A binder for the bacterial protein VacJ faces a site of mixed chemistry. Acidic side chains and exposed backbone groups lie beside aromatic rings and small hydrophobic residues, spread over helices and loops. The binder must cover the nonpolar surface while replacing the hydrogen bonds that polar groups lose when water is displaced. The structures and outcomes described here all come from computation, and none has been checked by experiment.

Target sequence: MKTINRTAITIIPKQPYTDWADSFNDVKVYYKEAVTTILIPDKYDEFNCEKFIKKTYKQIFEKELESWMADPDVWPKKRDYQMFKKWFDVLCSDMTWDYGDGDIEHDEE

Starting design, a 92-residue minibinder: MKEITDSIKSALKFMVGKDPDYFEIEEYDEKSLKVTYIFKNAKLSRRQYYNLENILESSDKYKGNIDTSKIEIDGEKYLRIDVYLSLKDEEN

Backbone model:
């Protein structure tokens, strides 16, 4: 195991997000394991990661919405920082360990 | 069974973000078919896959299962979604 030059943060859904994800069906489709982890530059720590979030929340919000419904016509329209904080909690880790074998690789899109 | 394949097409439009570039229905008999939806340069996330699966499992009229794959034709990448559908039997 070894450290990496990244800080891990977890985007934790709150009820407005899970209600939105469920709103397109007659049945509940949100599941508790649907939680996103984001790796950010390690110059951010558990005390200042909100600086990163304030700068990037629009993209984070869009990726969370896209993961359920890629058509932006069905997304909430305003998507400002106040709404982001109502829809998500953010947990910033103080330690991140890479337990993988070999180097981290990035998939092409 | 046209109503269910159109309903799935509509749901996929919102999940994938566009209409399929191609779709094809293969009828096996009066009660069962396969529908294939093909999307150029698209992905289906794990969340979207489970959403679609849950919709099918909740149906009163139909049972089904889903198979997804990526295909490449002449350097272009496609998302292929096969949905196998059959009418649920009435109880004896």
């Amino acid at each position: 195991m070894k450290t990496i030059n990244r800080t891990a943060i977890t985007i934790i859904p709150k009820q407005p997000y899970t209600d939105w994800a469920d709103s397109f069906n007659d049945v509940k489709v949100y599941y508790k394991e649907a939680v996103t982890t984001i790796l950010i530059p390690d110059k951010y720590d558990e005390f200042n990661c909100e600086k990163f979030i304030k700068k990037t929340y629009k993209q984070i919000f869009e990726k969370e919405l896209e993961s359920w419904m890629a058509d932006p016509d069905v997304w909430p329209k305003k998507r400002d920082y106040q709404m982001f904080k109502k829809w998500f909690d953010v947990l910033c880790s103080d330690m991140t360990w890479d337990y993988g074998d070999g180097d981290i690789e990035h998939d092409e899109e | 069974m046209k109503e269910i394949t159109d309903s799935i097409k509509s749901a996929l439009k919102f999940m994938v973000g566009k209409d399929p570039d191609y779709f094809e229905i293969e009828e096996y008999d009066e009660k069962s078919l396969k529908v294939t939806y093909i999307f150029k340069n698209a992905k289906l996330s794990r969340r979207q896959y489970y959403n679609l699966e849950n919709i099918l499992e909740s149906s009163d009229k139909y049972k089904g299962n889903i198979d997804t794959s990526k295909i490449e034709i002449d350097g272009e990448k496609y998302l292929r979604i096969d949905v196998y559908l059959s009418l649920k039997d009435e109880e004896n």

The binder approaches mainly with two helices. On helix 1, Lys13, Phe14 and Met15 meet the target loop from Met69 to Asp71. On helix 2, Arg47, Gln48, Tyr50, Asn51 and Ile55 face the target helix around Ser67 and Trp68 and the target loop from Asn25 to Ala34. Each variant is made from the best design so far and compared with it.

## Variant 1: Q48A and S58T

This pair of helix 2 replacements is strongly disfavored by the calculation. Binder Gln48 hydrogen-bonds to the backbone of target Glu66 and rests against Ser67 and Trp68. Alanine gives up these contacts, making only a backbone hydrogen bond with Ser67. Binder Thr58 meets target Val27 more fully than serine does. The lost glutamine contacts are the likelier cause, although the replacements are not separated.

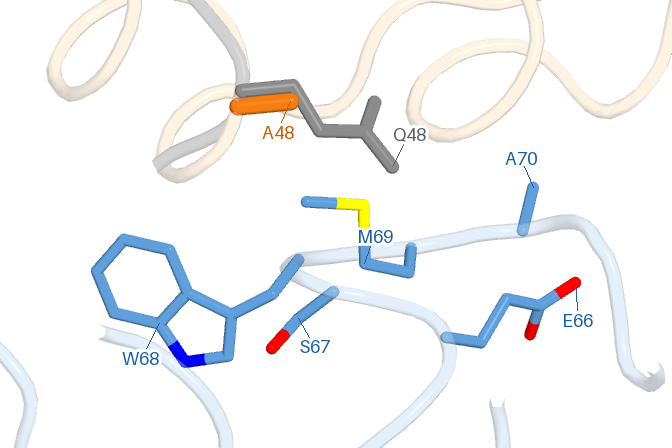
Q48A beside target residues Glu66 to Ala70, with the old side chain gray, the new one orange and the target's residues blue. Here and below, any dashes link polar atoms that lie close in one sampled model; the text follows the consensus of the predictions, so the two can differ.

## Variant 2: L85I

The score is essentially unchanged. Binder position 85 lies in strand 4, where neither leucine nor its isomer keeps contact with the target. The starting design stays in place.

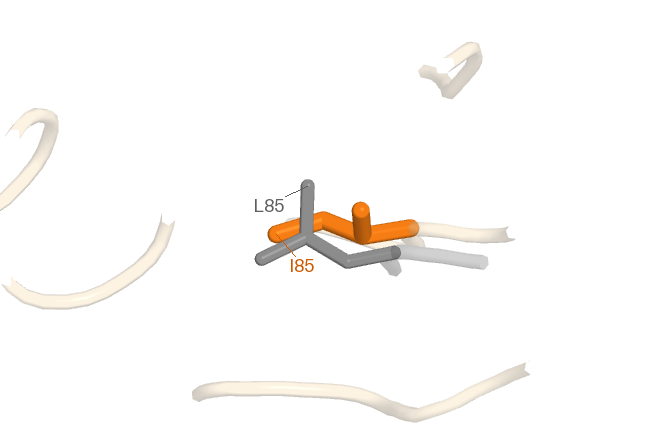
L85I, with no target residue near enough to be drawn.

## Variant 3: K13R and F14L

Predicted binding is stronger, and both helix 1 replacements are carried forward. Binder Arg13 forms a salt bridge with target Asp71, as lysine does. Binder Leu14 keeps the backbone hydrogen bonds to target Ala70 and Asp71 but lacks the phenyl ring's contacts with Asp71 and Val74.

The contacts do not explain the gain. A smaller side chain might let the backbones pair more comfortably, but neither replacement can be credited alone.

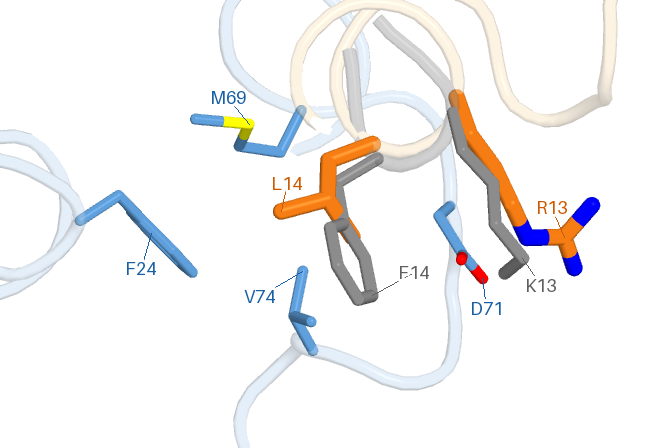
K13R and F14L with target Phe24, Met69, Asp71 and Val74.

## Variant 4: R13A and Q48E

The variant is far inferior by the score, and the model cannot place the binder reliably. Alanine removes the helix 1 charge that pairs with target Asp71. On helix 2, glutamate has nearly the shape of binder Gln48 but cannot donate a side-chain hydrogen bond to the target backbone. It also brings negative charge toward an acidic region. Either replacement could be responsible.

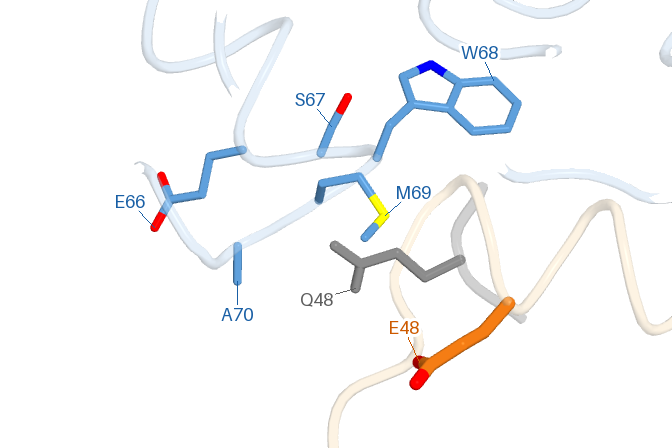
Q48E with target residues Glu66 to Ala70.

## Variant 5: L14Y and Y37A

The calculation disfavors this combination. Binder Tyr14 preserves the backbone hydrogen bonds and restores ring contacts with target Asp71 and Val74, so added contact need not mean a better design. Binder position 37, in strand 2, has no lasting target contact with either side chain, but removing its ring could disturb the binder's own fold.

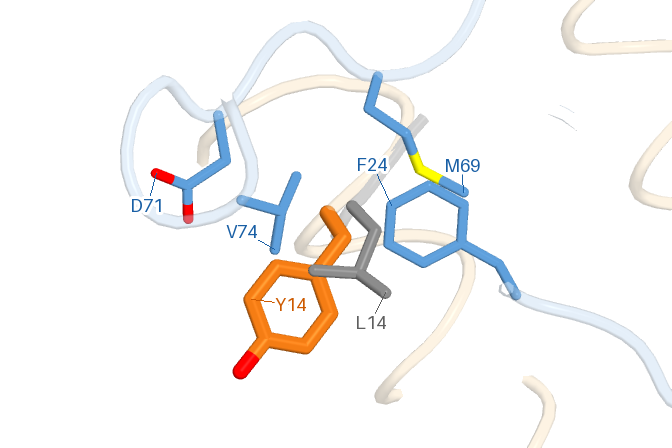
L14Y with target Phe24, Met69, Asp71 and Val74.

## Variant 6: R13A

Predicted binding is about the same, and arginine is retained. Binder Ala13 only grazes target Asp71, so the salt bridge appears dispensable, perhaps because water competes well for both charges. This result points to Q48E as the main liability in variant 4.

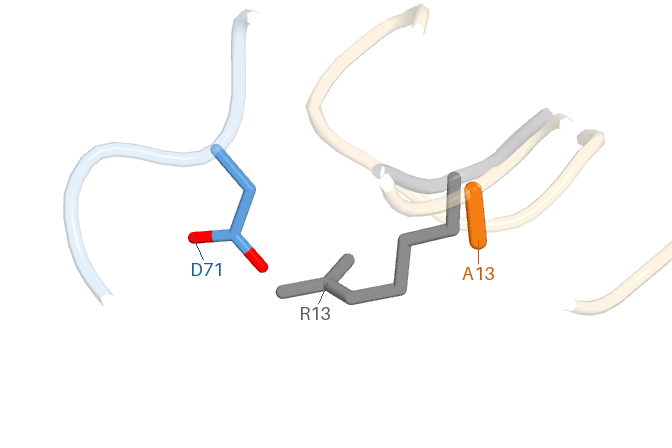
R13A beside target Asp71.

## Variant 7: Q48M and N54H

These helix 2 replacements are inferior by the score. Binder Met48 still lies against target Ser67 and Trp68, but loses glutamine's hydrogen bonds to the target backbone. Binder His54 keeps asparagine's contact with target Val29, reaches Val27 and hydrogen-bonds to the backbone of Lys28. A plausible reading is that these additions cannot make up for the missing amide at position 48.

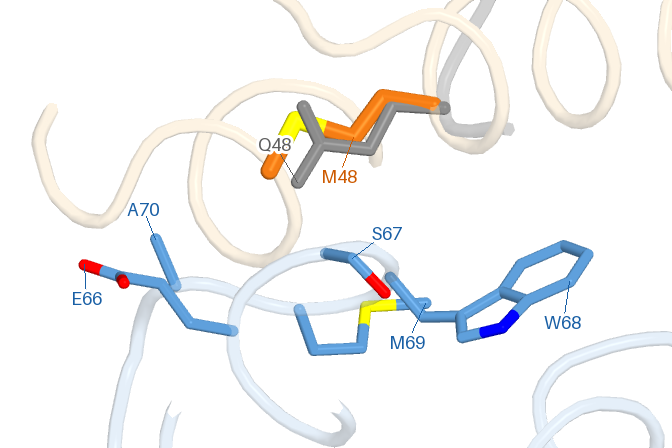
Q48M with target residues Glu66 to Ala70.

## Variant 8: V16W

Predicted binding is much weaker, and no dependable arrangement of the complex emerges. Binder Val16, on helix 1, makes only glancing contact with target Ala70. The large indole probably finds no room, either beside that loop or within the binder. A residue with little target contact can still be tightly constrained.

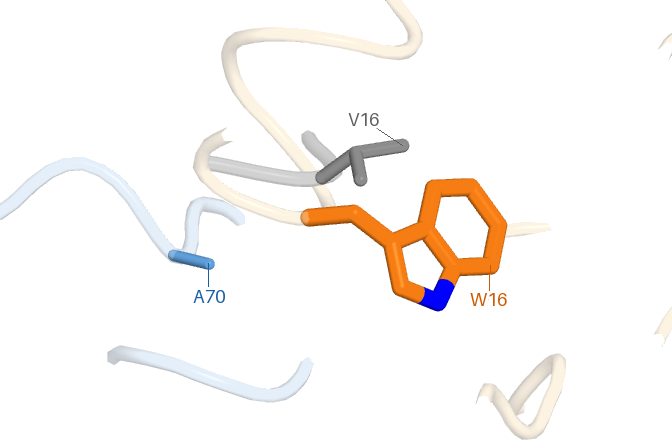
V16W beside target Ala70.

## Variant 9: R47K

This replacement in helix 2 is heavily disfavored. Binder Arg47 forms a salt bridge with target Glu64, hydrogen-bonds to Thr36, Ser67 and the backbone of Ala34, and nestles among Tyr31, Ala34, Ser67 and Trp68. Lysine keeps the salt bridge and the Ser67 bond and adds a bond to target Tyr17. However, it loses the bonds to Thr36 and Ala34 and the contact with Tyr31.

Charge alone is evidently insufficient. The pocket seems to suit the flat guanidinium group, which can donate hydrogen bonds in several directions while lying against aromatic rings.

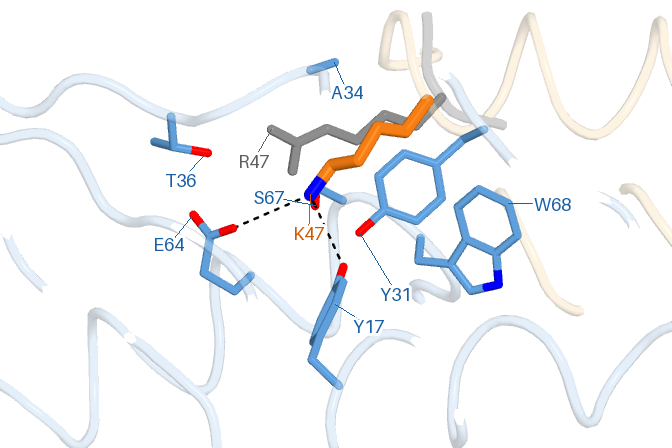
R47K among target Tyr17, Tyr31, Ala34, Thr36, Glu64, Ser67 and Trp68.

## Variant 10: N54M

The variant is superior by the score and becomes the best design so far. At binder position 54, on helix 2, both asparagine and methionine touch target Val29. The partner is unchanged, so the gain probably reflects a better chemical match: a flexible, nonpolar side chain can cover valine without stripping water from an amide. Methionine also tends to stabilize helices better than asparagine.

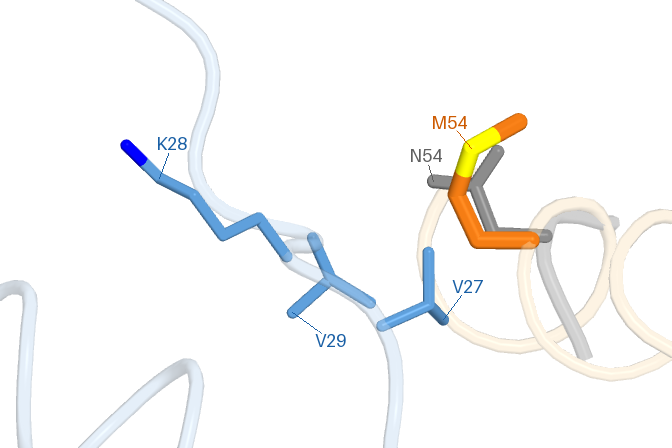
N54M beside target Val27, Lys28 and Val29.

## Variant 11: R13I and R47N

Predicted binding is far weaker, with the binder's position left uncertain. Isoleucine cannot pair with target Asp71, though variant 6 suggests that this loss is affordable. Asparagine at binder position 47 is neutral and probably too short to span the pocket around target Thr36 and Glu64, making it the stronger suspect.

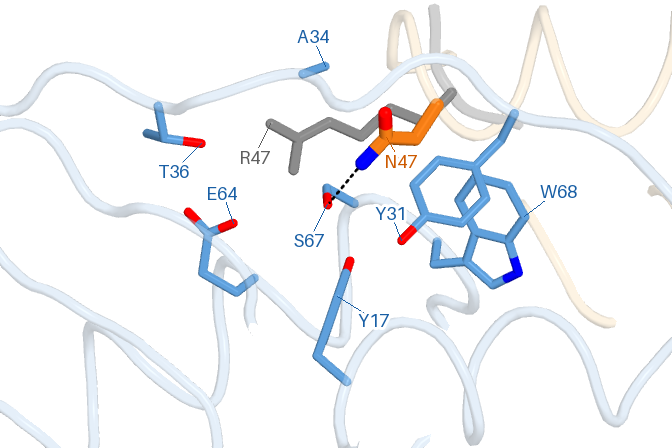
R47N with the target pocket that includes Tyr31, Thr36, Glu64 and Trp68.

## Variant 12: Y50L and M54N

The calculation strongly disfavors this helix 2 pair. Binder Tyr50 spans target Val29 and Tyr31, whereas leucine reaches only Tyr31. Binder Asn54 hydrogen-bonds to target Asn25 and still touches Val29, but it undoes the favorable methionine replacement.

Neighboring contacts also disappear: binder Arg47 leaves target Tyr31, binder Asn51 leaves Val29, and binder Ile55 leaves Asn25. The tyrosine ring may help seat the helix against this loop.

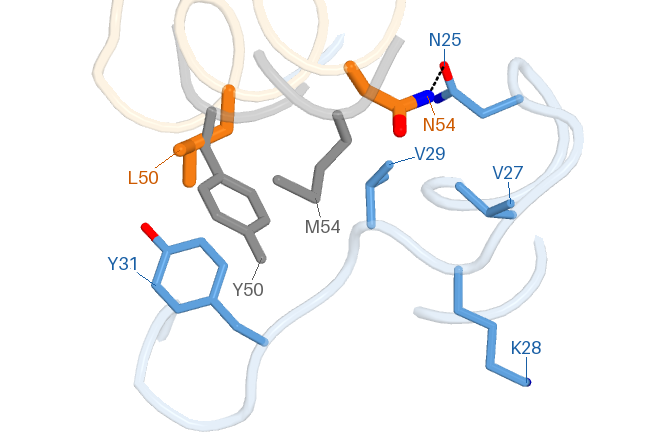
Y50L and M54N with target Asn25, Val27, Lys28, Val29 and Tyr31.

## Variant 13: L14F and V16I

By the score, this variant is inferior. Binder Phe14 regains its contacts with target Asp71 and Val74, with the backbone hydrogen bonds intact. Binder Ile16, like valine, only brushes target Ala70. The contacts offer no clear cause, and extra bulk at either helix 1 position could contribute.

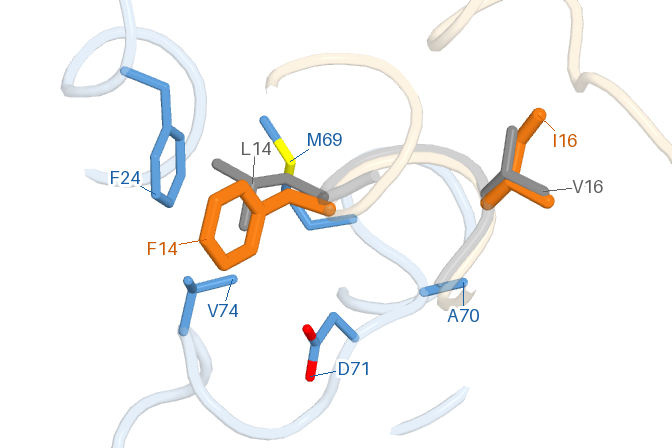
L14F and V16I with target Phe24, Met69, Ala70, Asp71 and Val74.

## Variant 14: N51D and M54Y

Predicted binding is weaker. On helix 2, binder Asp51 keeps asparagine's hydrogen bond to target Asn25 but loses contact with Val29 and Trp68. Binder Tyr54 touches target Val27 as well as Val29. A carboxylate is costly to bury beside nonpolar groups, which may explain the decline, though the tyrosine could share the blame.

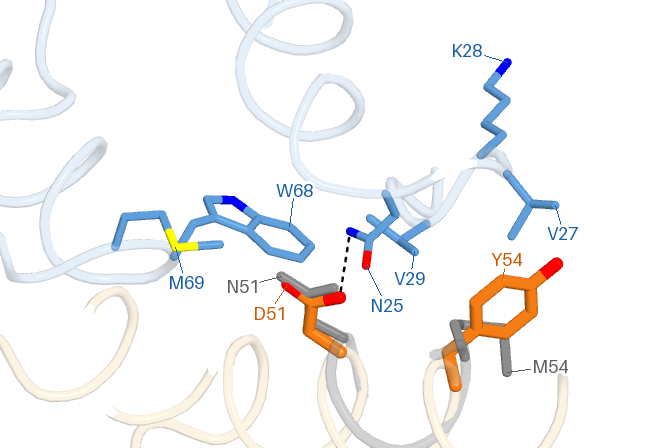
N51D and M54Y near target Asn25, Val27, Val29 and Trp68.

## Variant 15: Q48P and M54N

This combination is markedly inferior by the score. Binder Pro48 touches target Trp68 but loses the Ser67 contact and the hydrogen bond to the Glu66 backbone. Proline also lacks a backbone NH and may distort helix 2. Binder Asn54 trades target Val29 for Asn25, while binder Ile55 and Ser58 lose their target contacts, suggesting that the helix shifts.

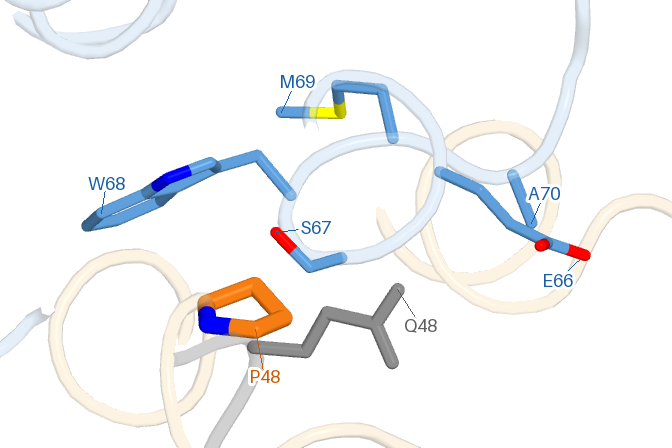
Q48P with target residues Glu66 to Ala70.

## Variant 16: R13E and L14Y

The pair is disfavored by the calculation. Binder Glu13 scarcely reaches target Asp71, replacing a salt bridge with possible repulsion. Binder Tyr14 again lies against target Asp71 and Val74. Each return to an aromatic residue at position 14 accompanies a decline, but always with a second replacement, so the case against the ring remains circumstantial.

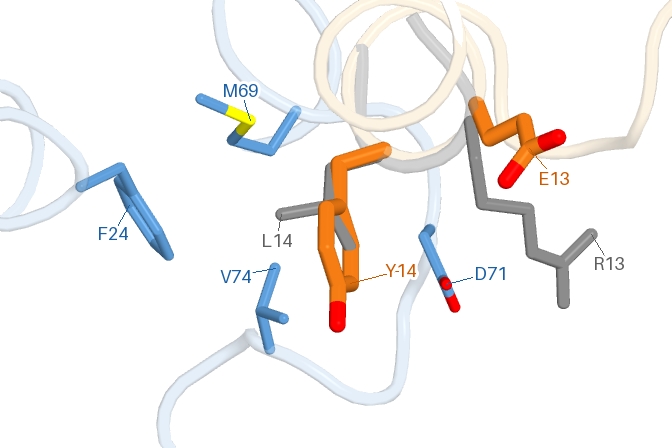
R13E and L14Y with target Phe24, Met69, Asp71 and Val74.

## Variant 17: R47K and Q48V

Predicted binding is much weaker, and the model finds no trustworthy placement. Lysine at binder position 47 is already costly alone. Valine at position 48 also removes the amide that bonds to the backbone of target Glu66, so neighboring anchors on helix 2 are probably compromised together.

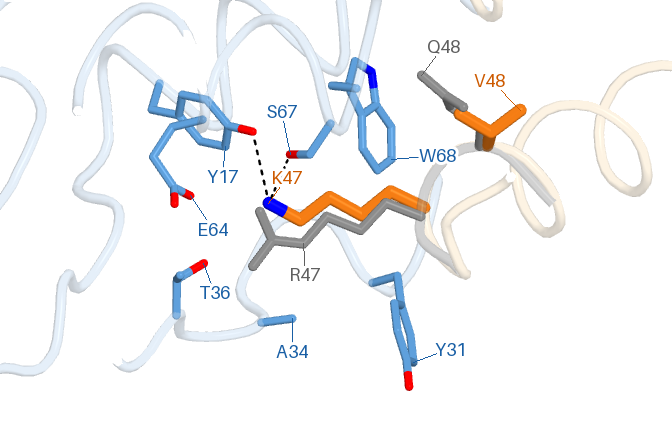
R47K and Q48V near target Tyr31, Thr36, Glu64, Ser67 and Trp68.

## Variant 18: D60K

The calculation is indifferent to this charge reversal, and it is not carried forward. Binder position 60 sits in a loop and has no persistent target contact as aspartate or lysine. Positive charge away from the interface brings no evident benefit here.

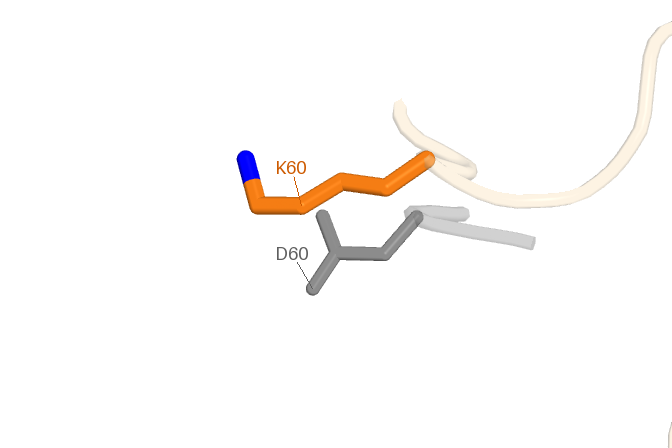
D60K, with no target residue close enough to appear.

## Variant 19: N51V and M54V

The variant is roughly level by the score and is not adopted. Binder Val51 loses the hydrogen bond to target Asn25 but keeps contact with Val29 and Trp68. Binder Val54 touches target Val27 and Val29, while binder Ser58 loses Val27. Together with variant 14, this suggests that nonpolar contact matters more at position 51 than the hydrogen bond, although the two valines could have offsetting effects.

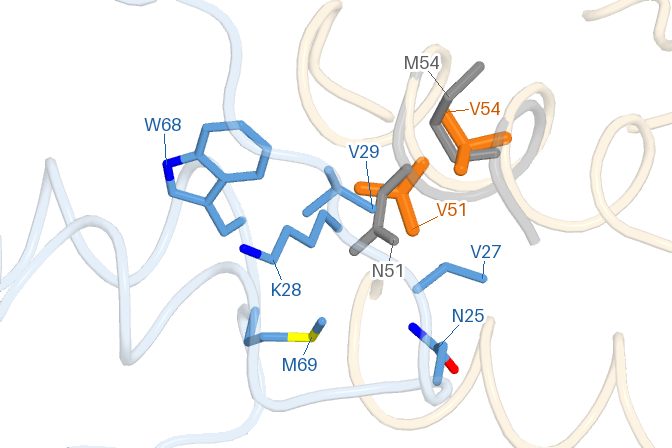
N51V and M54V near target Asn25, Val27, Val29 and Trp68.

## What the predictions favor

The best design overall is variant 10, which carries K13R, F14L and N54M. It is far superior to the starting design by the score, and its interface is predicted with confidence.

Final sequence: MKEITDSIKSALRLMVGKDPDYFEIEEYDEKSLKVTYIFKNAKLSRRQYYNLEMILESSDKYKGNIDTSKIEIDGEKYLRIDVYLSLKDEEN

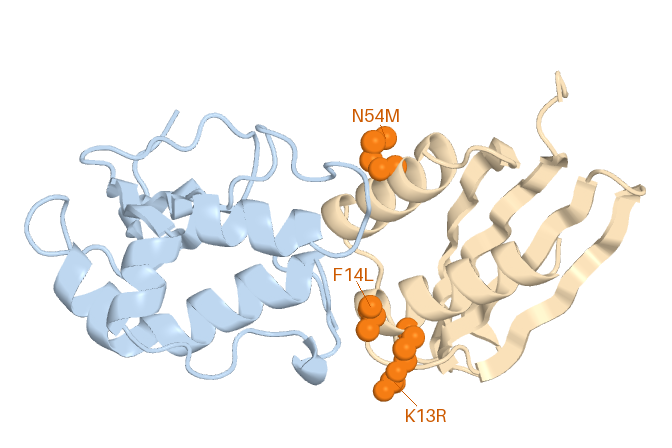
The final complex, with the target pale blue, the binder pale orange and the side chains that differ from the start as orange spheres.

The predictions favor an interface anchored by binder Arg47 and Gln48. Position 47 needs arginine's reach and hydrogen-bond geometry in the pocket of target Ala34, Thr36, Glu64 and Ser67, where even lysine is a poor substitute. Position 48 appears to need a neutral amide that bonds to the target backbone at Glu66 while lying against Trp68. Every variant that replaces it is disfavored, although each has a second replacement.

Further along helix 2, the target loop containing Val27, Val29 and Tyr31 appears to want nonpolar cover: a tyrosine ring at binder position 50, an uncharged residue at 51 and a hydrophobic side chain such as methionine at 54. On helix 1, binder Leu14 and Met15 pair through their backbones with the target loop at Ala70, and leucine seems preferable to a ring at 14. The salt bridge from binder position 13 appears optional.

The calculations argue against tryptophan at binder position 16 and, less directly, against acidic residues at 48 or 51, proline at 48 and a return to asparagine at 54.